Antibody variants against the toxin RelE

The target is the addiction module toxin RelE: MYQILTTNEFDEKFNKLDKSVKIQIENEIEQLETNPYVGKSLGYKFFREKKVKNYRFYYLIYEEYVVVFVITISKKKDQQKAIDTIRVLIPYYREEIKKQFKQSSSKV

The starting antibody Fv, with each chain numbered sequentially: VH: QVQLVQSGAEVKKPGASVKVSCKASGYTFTSYYIHWVRQAPGQGLEWMGIIYPGNGDTKYAPRLQDRVTMTRDTSTSTVYMELSSLRSEDTAVYYCARGRSMSALRYWGQGTTVTVSS VL: DVVMTQSPLSLPVTLGQPASISCKSSQSLDSPVNPNALHWFQQRPGQSPRRLIYKIFIQSSGVPDRFSGSGSGTDFTLKISRVEAEDVGVYYCMQDFYFPFTFGQGTRLEIK

Predicted complex (target, then binder):
């Protein structure tokens, strides 16, 4: 089972969504805990998206740590901008995930 | 509908052990962590540990690590918390709670009162 | 262990007035990849705890809009915009960033 981590940007955007969209995104995230490869690949096996109504959320898979890292949410019109931004940040997130799992953390 | 139903109240003497059960229903038992949290009379909440029923992995609060054991039985969808070498300060209500990333500690059992008295 | 310190420990409030509860952690809970590991629980008299707010500010399903959370670093706040009679109980913050997970000592909310 994969551990789910999120950015602050995701948490803030998620909190502003309508309750019905929140429930649907929560359900999609629960599916990722058992199989994160159900999302659409975005050029890398480890970089994927899921659609919920006219929103997309984007995540990275770190198999070494058994982690799914949910980055942000966007509307369909901002999809390419979100993808491009995340792609630039992939090396940064890789280092931050490494630091997280070298420090004391709750892993079960 | 998710439910966590715990075993009944226990009265124990110092030095004994107690084993509290938490039976889960309404979801896939092996897919969610179970936490144990206790509350001494008139006191706050103390996190005791966590078990992943999918493989039986556990992690315990250091203060209790030498005395607590958590197990599960996947055939009955039940987790168990056993506390040994009981002391009067172990008198508390013991709760199980289901945890997962976005739904951490969302669902709680009804609590089990354990009284340790001489 | 990360110590979570709540204030006040007792909070008498006039019905319909706002209430504010502080929670301070002994270590920063900031993280670029695991943020907002601070949660709020309510325990009504004679009941099991229930989760109110998770990830600092996200309301749990079924929680009234009058409950809100905020904060960062070491300082966190739960606010009730207008206290109702059903809000009587004890409120706990909890962190799940550092092992072991720890609760604040609780804030008892009462109607005066």
């Amino acid at each position: 089972m994969y551990q789910i981590l999120t950015t602050n940007e995701f948490d803030e955007k998620f909190n502003k969504l309508d309750k019905s969209v929140k429930i649907q995104i929560e359900n999609e995230i629960e599916q990722l805990e058992t199989n994160p490869y159900v999302g659409k690949s975005l050029g890398y096996k480890f970089f994927r998206e899921k659609k919920v109504k006219n929103y997309r959320f984007y995540y990275l898979i770190y198999e070494e740590y058994v982690v799914v890292f949910v980055i942000t949410i966007s509307k369909k019109k901002d999809q390419q901008k979100a993808i491009d931004t995340i792609r630039v940040l992939i090396p940064y997130y890789r280092e931050e995930i490494k630091k997280q799992f070298k420090q004391s953390s709750s892993k079960v | 509908q998710v439910q966590l139903v715990q075993s009944g109240a226990e009265v124990k003497k110092p030095g004994a052990s107690v084993k509290v059960s938490c039976k889960a229903s309404g979801y896939t038992f092996t897919s969610y962590y179970i936490h144990w949290v206790r509350q001494a009379p008139g006191q706050g909440l103390e996190w005791m540990g966590i078990i992943y029923p999918g493989n039986g992995d556990t992690k315990y609060a250091p203060r209790l690590q030498d005395r607590v054991t958590m197990t599960r039985d996947t055939s009955t969808s039940t987790v168990y918390m056993e506390l040994s070498s009981l002391r009067s300060e172990d008198t508390a209500v013991y709760y199980c709670a289901r945890g997962r990333s976005m739904s951490a500690l969302r669902y709680w059992g009804q609590g089990t009162t354990v009284t340790v008295s001489s | 262990d990360v110590v979570m310190t709540q204030s006040p420990l007792s909070l008498p409030v006039t019905l319909g007035q706002p209430a504010s509860i502080s929670c301070k952690s002994s270590q920063s809970l900031d993280s670029p990849v695991n943020p907002n590991a601070l949660h709020w629980f309510q325990q009504r008299p004679g009941q099991s705890p229930r989760r109110l707010i998770y990830k600092i500010f996200i309301q749990s399903s079924g929680v009234p809009d009058r409950f809100s959370g905020s904060g960062s670093g070491t300082d966190f706040t739960l606010k009730i915009s207008r206290v109702e009679a059903e809000d009587v109980g004890v409120y706990y913050c909890m962190q799940d960033f550092y092992f072991p997970f720890t609760f604040g000592q609780g804030t008892r909310l009462e109607i005066k």

All structures and binding effects here are computed estimates that only experiments could confirm.

Step 1. Light-chain K55 in CDR-L2 forms a hydrogen bond with target T6 and a salt bridge with target D11. What does K55→Y do?

Prediction: It is expected to reduce affinity sharply, so the starting design remains the template. No reliable binding pose emerges, probably because tyrosine cannot supply the positive charge that pairs with the aspartate.

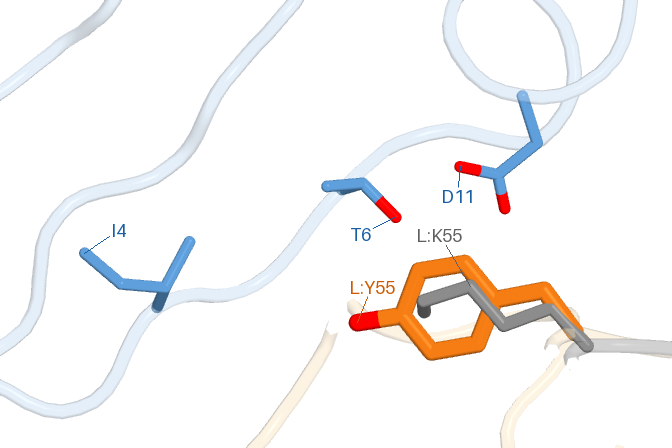
Light-chain K55→Y near target I4, T6 and D11, with the old side chain gray, the new one orange and target residues blue. In every panel, a dashed line is a polar contact in that particular model; the text follows the consensus of the predictions, so the two can differ.

Step 2. Heavy-chain Y33 rests against target V108, heavy-chain S101 hydrogen-bonds to target E33 and the I4 backbone, and light-chain Y54 hydrogen-bonds to target E26. What follows from heavy-chain Y33→W and S101→V with light-chain Y54→T?

Prediction: This variant is expected to be a much weaker binder. Its placement is uncertain. Lost hydrogen bonds are a plausible cause, though no single edit can be blamed.

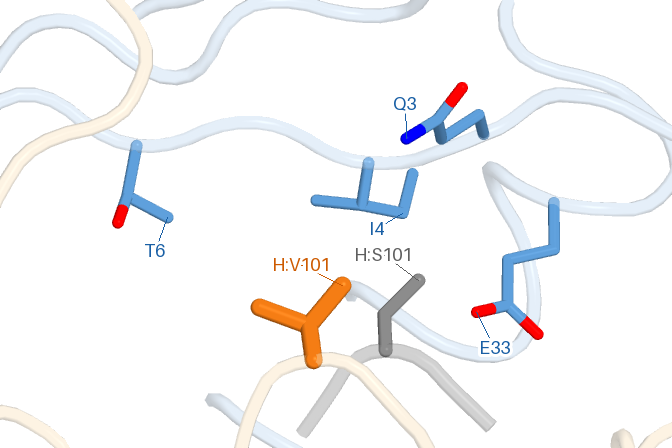
Heavy-chain S101→V near target Q3, I4, T6 and E33.

Step 3. In CDR-L1, light-chain N36 hydrogen-bonds to target N8 and D11. How does N36→Y fare?

Prediction: The edit is expected to reduce affinity greatly. The complex has no dependable geometry, perhaps because a bulky ring cannot reproduce the small amide's bonds.

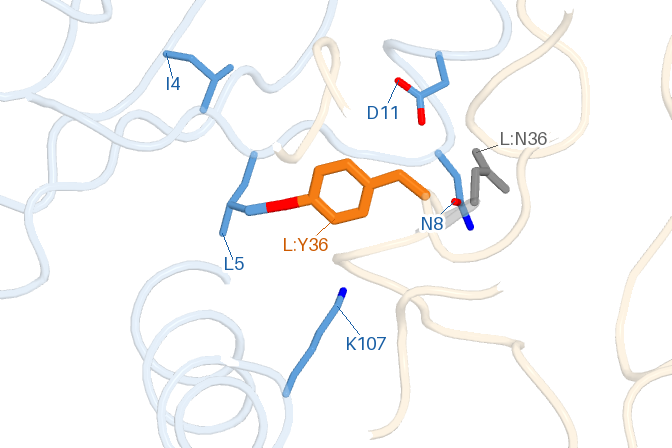
Light-chain N36→Y beside target I4, L5, N8 and D11.

Step 4. Heavy-chain S101 bonds to target I4 and E33, light-chain F57 lies against target D11, E12 and N15, and light-chain F97 grazes target Q100 and S104. What about heavy-chain S101→I with light-chain F57→K and F97→S?

Prediction: A far weaker binder is expected, with no convincing pose. As in step 2, a branched hydrocarbon replaces the serine hydroxyl, which may matter, but the other edits confound the comparison.

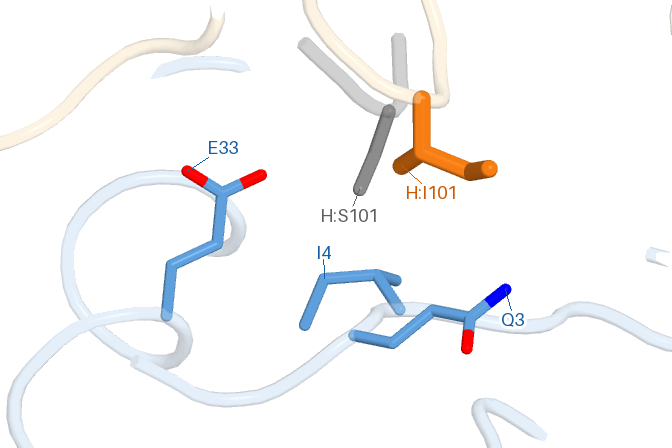
Heavy-chain S101→I with target Q3, I4 and E33.

Step 5. Light-chain I58 in CDR-L2 sits against target D11, F14 and N15. What is the effect of I58→N?

Prediction: It is expected to reduce affinity. Asparagine only brushes target F14, N15 and K22, and light-chain F57 loses its packing against target D11 and E12. The target phenylalanine likely prefers a nonpolar neighbor.

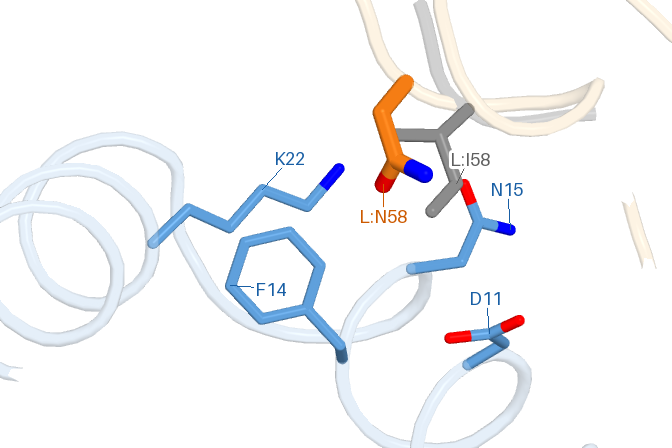
Light-chain I58→N among target D11, F14, N15 and K22.

Step 6. Light-chain P32 in CDR-L1 contacts target E96. What does P32→I do?

Prediction: The edit is expected to enhance affinity and enters the template. Isoleucine reaches target Y92 as well as E96, while light-chain V33 gains contact with target L5. The larger nonpolar side chain probably covers more of the helix.

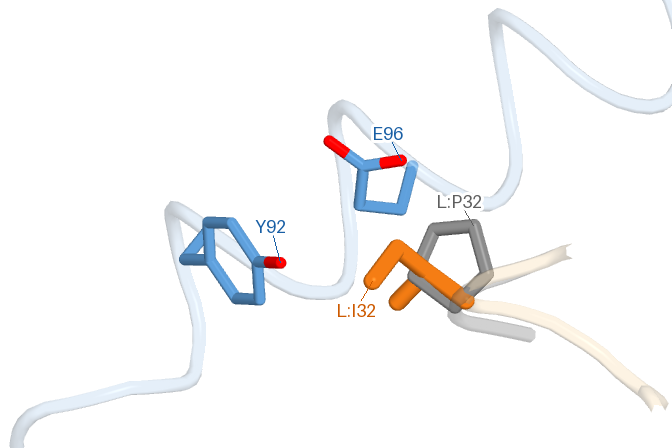
Light-chain P32→I beside target Y92 and E96.

Step 7. In this template, heavy-chain R100 touches target M1, light-chain N36 bonds to target N8 and D11, and light-chain F99 has no consistent partner. How does heavy-chain R100→N fare with light-chain N36→A and F99→R?

Prediction: Together they are expected to reduce affinity severely. No trustworthy pose results. Alanine cannot make the amide's hydrogen bonds, a possible cause that agrees with step 3 but is not isolated here.

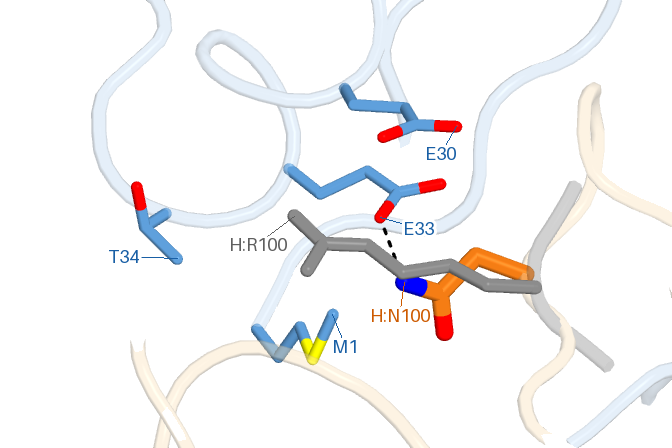
Heavy-chain R100→N near target M1, E30, E33 and T34.

Step 8. Light-chain V33 nestles among target L5, F69, E96, I97 and Q100. What happens with V33→Y?

Prediction: The result is expected to be a much weaker binder. It cannot be placed with confidence, suggesting that tyrosine overfills this partly hydrophobic pocket.

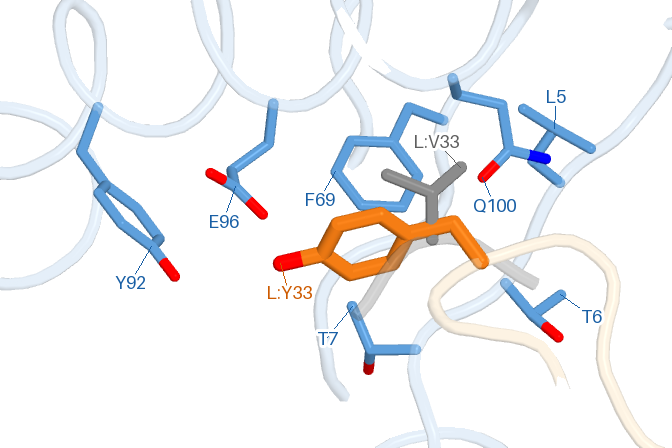
Light-chain V33→Y among target L5, F69, Y92, E96 and Q100.

Step 9. Light-chain F99 in CDR-L3 makes no lasting contact with the target. What does F99→L do?

Prediction: Affinity is expected to stay about the same, and the template is unchanged. Leucine merely skims target S105, so little seems to be gained or lost.

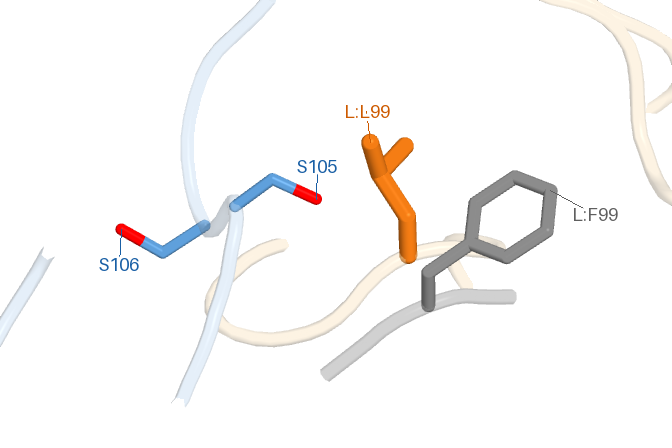
Light-chain F99→L near target S105 and S106.

Step 10. Heavy-chain Y52 in CDR-H2 leans on target M1. How does Y52→L fare?

Prediction: A comparable binder is expected, and the edit is not kept. Leucine makes only a glancing contact with target M1, implying that the ring's packing contributes little.

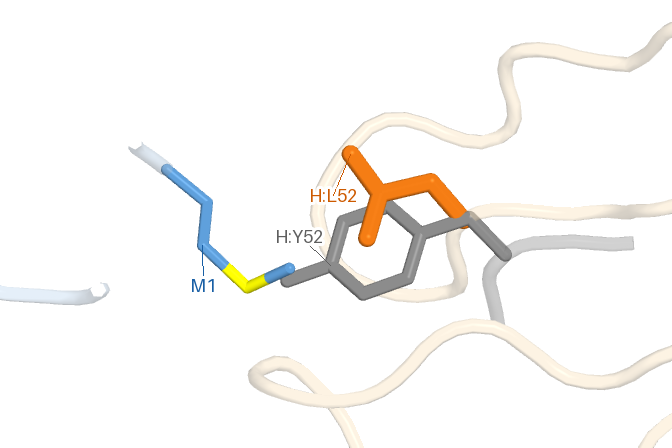
Heavy-chain Y52→L beside target M1.

Step 11. Light-chain Y54, a framework residue, hydrogen-bonds to target E26. What follows from Y54→A?

Prediction: This is expected to reduce affinity greatly. Alanine loses steady contact with the target, and light-chain K55 no longer packs against target D11. Tyrosine may both reach the glutamate and support its neighbor, which could also bear on step 2.

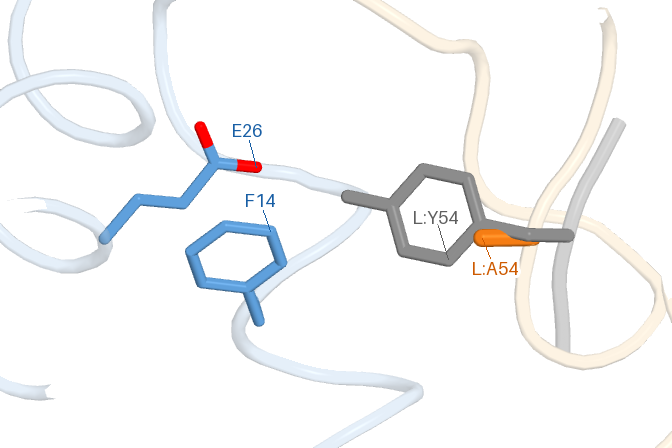
Light-chain Y54→A with target F14 and E26.

Step 12. Heavy-chain I50 and K59 lightly touch target V108 and S106, respectively, while light-chain F99 lacks a steady partner. What about heavy-chain I50→L and K59→N with light-chain F99→H?

Prediction: Little change in affinity is expected, so the template stands. The leucine grazes target V108, the histidine grazes target S106, and the asparagine holds no contact. Marginal contacts apparently replace marginal contacts.

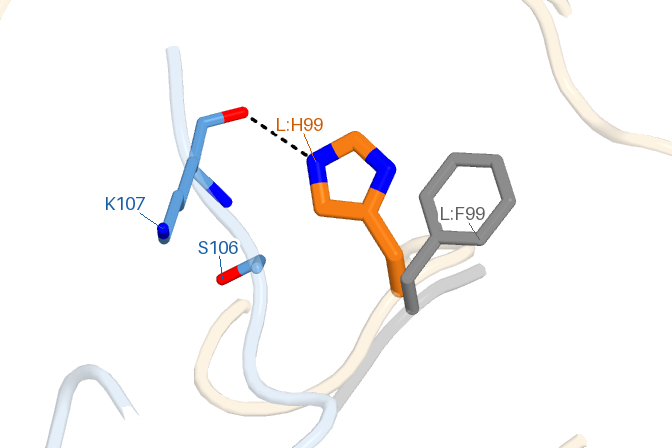
Light-chain F99→H near target S106 and K107.

Step 13. Light-chain N34 lies against target L5 and hydrogen-bonds to the backbone of target T6. What does N34→Y do?

Prediction: It is expected to leave affinity roughly level and is not carried forward. Tyrosine contacts target L5 and V108 without those bonds. Heavy-chain Y52 and K59 gain bonds to the target backbone while some packing is lost elsewhere, so the changes may cancel.

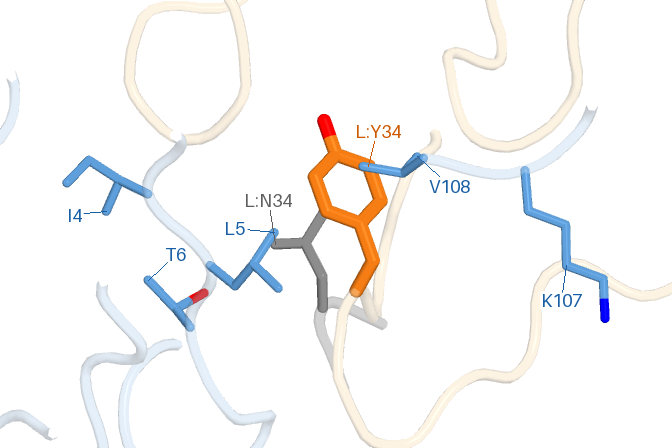
Light-chain N34→Y among target L5, T6, K107 and V108.

Step 14. Heavy-chain Y52 touches target M1, heavy-chain M102 in CDR-H3 meets target F10 and F14, and light-chain F57 covers target D11, E12 and N15. How do heavy-chain Y52→L and M102→I fare with light-chain F57→S?

Prediction: The combination is expected to be a far weaker binder. The pose shifts: the leucine meets target T34, the isoleucine adds target E26 and I29, and the serine loses contact. Since heavy-chain Y52→L alone is neutral, suspicion falls on the other edits or their interplay.

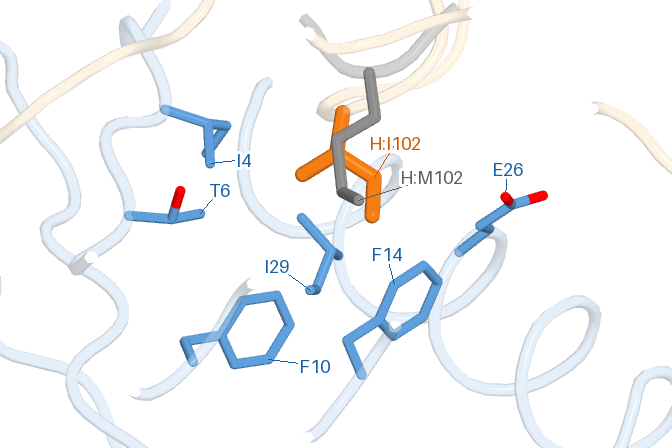
Heavy-chain M102→I among target F10, F14, E26 and I29.

Step 15. Heavy-chain K59 brushes target S106, light-chain F97 makes a backbone hydrogen bond to target S105, and light-chain F99 has no stable contact. What follows from heavy-chain K59→E with light-chain F97→Q and F99→N?

Prediction: This is expected to be a stronger binder, and it becomes the template. The glutamate rests against target V108, the glutamine skims target Q100, and the asparagine has no steady partner. Heavy-chain R106 also gains a salt bridge to target E26. These contacts may help, but this step cannot apportion credit.

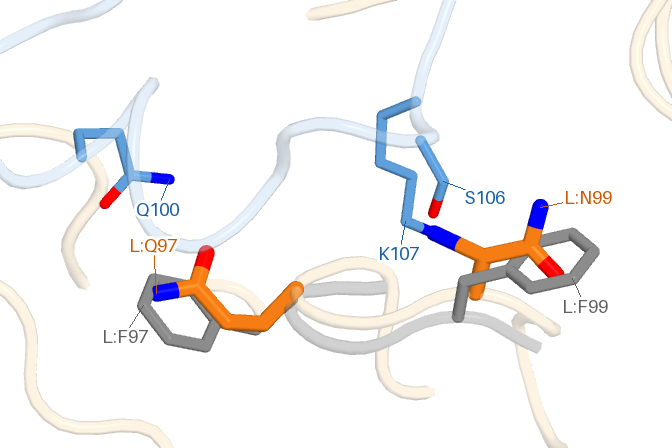
Light-chain F97→Q and F99→N near target Q100, S106 and K107.

Step 16. Heavy-chain Y52 still lies against target M1. What is the effect of Y52→E?

Prediction: It is expected to enhance affinity and joins the template. Glutamate keeps the contact and adds a hydrogen bond to the backbone of target M1. Given leucine's neutral result, a polar partner seems to suit this chain end better than nonpolar bulk.

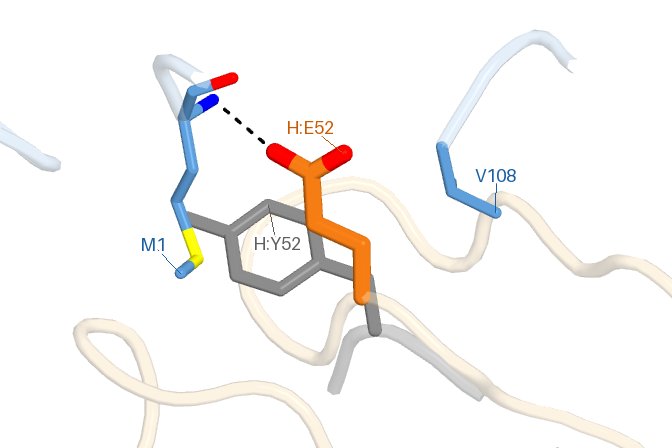
Heavy-chain Y52→E with target M1 and V108.

Step 17. Heavy-chain E59 now hydrogen-bonds to target S106 and contacts both S106 and V108. What does E59→K do?

Prediction: Restoring lysine is expected to reduce affinity, so glutamate stays. Lysine keeps target V108 but loses S106, and a new salt bridge from heavy-chain R100 to target E33 apparently fails to compensate. This supports a contribution from the glutamate in step 15.

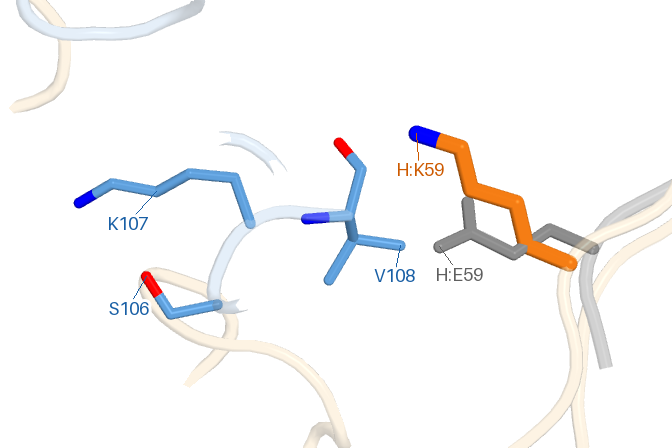
Heavy-chain E59→K beside target S106, K107 and V108.

Step 18. Light-chain I32 contacts target Y92 and E96, light-chain Q97 grazes target Q100, and light-chain N99 has no regular partner. How do light-chain I32→P, Q97→F and N99→F fare?

Prediction: A weaker binder is expected, and the template holds. Proline loses target Y92, although light-chain F99 now presses against target S106 and V108 and light-chain F97 brushes that tail. Step 6 makes the proline a likely cause, but the phenylalanines' share is unresolved.

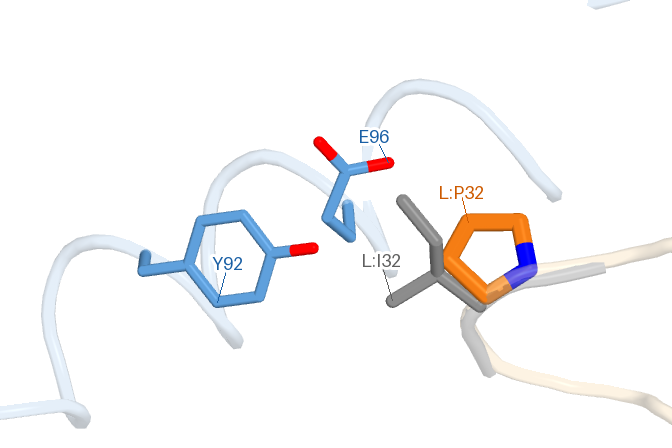
Light-chain I32→P beside target Y92 and E96.

The best design overall comes from step 16 and is expected to be a much stronger binder than the start, with a confidently predicted interface. It carries heavy-chain Y52→E and K59→E and light-chain P32→I, F97→Q and F99→N.

Its sequence is: VH: QVQLVQSGAEVKKPGASVKVSCKASGYTFTSYYIHWVRQAPGQGLEWMGIIEPGNGDTEYAPRLQDRVTMTRDTSTSTVYMELSSLRSEDTAVYYCARGRSMSALRYWGQGTTVTVSS VL: DVVMTQSPLSLPVTLGQPASISCKSSQSLDSIVNPNALHWFQQRPGQSPRRLIYKIFIQSSGVPDRFSGSGSGTDFTLKISRVEAEDVGVYYCMQDQYNPFTFGQGTRLEIK

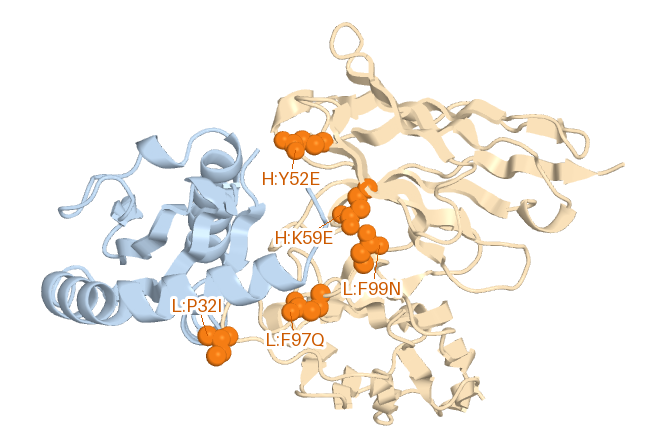
The final complex, with the target pale blue, the binder pale orange and side chains that differ from the start shown as orange spheres.

Against RelE, the predictions favor a well-matched polar core: the small amide of light-chain N36 at target N8 and D11, positive light-chain K55 at target T6 and D11, and the long reach of light-chain Y54 to target E26. Around it they favor fitted nonpolar side chains, with light-chain I32 on target Y92, compact light-chain V33 by target F69 and I97, and light-chain I58 on target F14. Heavy-chain S101 and M102 and light-chain F57 also look worth keeping, though they are altered only in combinations.

Near the target's chain ends, the predictions favor glutamates at heavy-chain 52 and 59, while light-chain 99 tolerates several side chains. They argue against putting tyrosine at light-chain 33, 36 or 55, truncating light-chain Y54, or replacing light-chain I58 with a polar amide.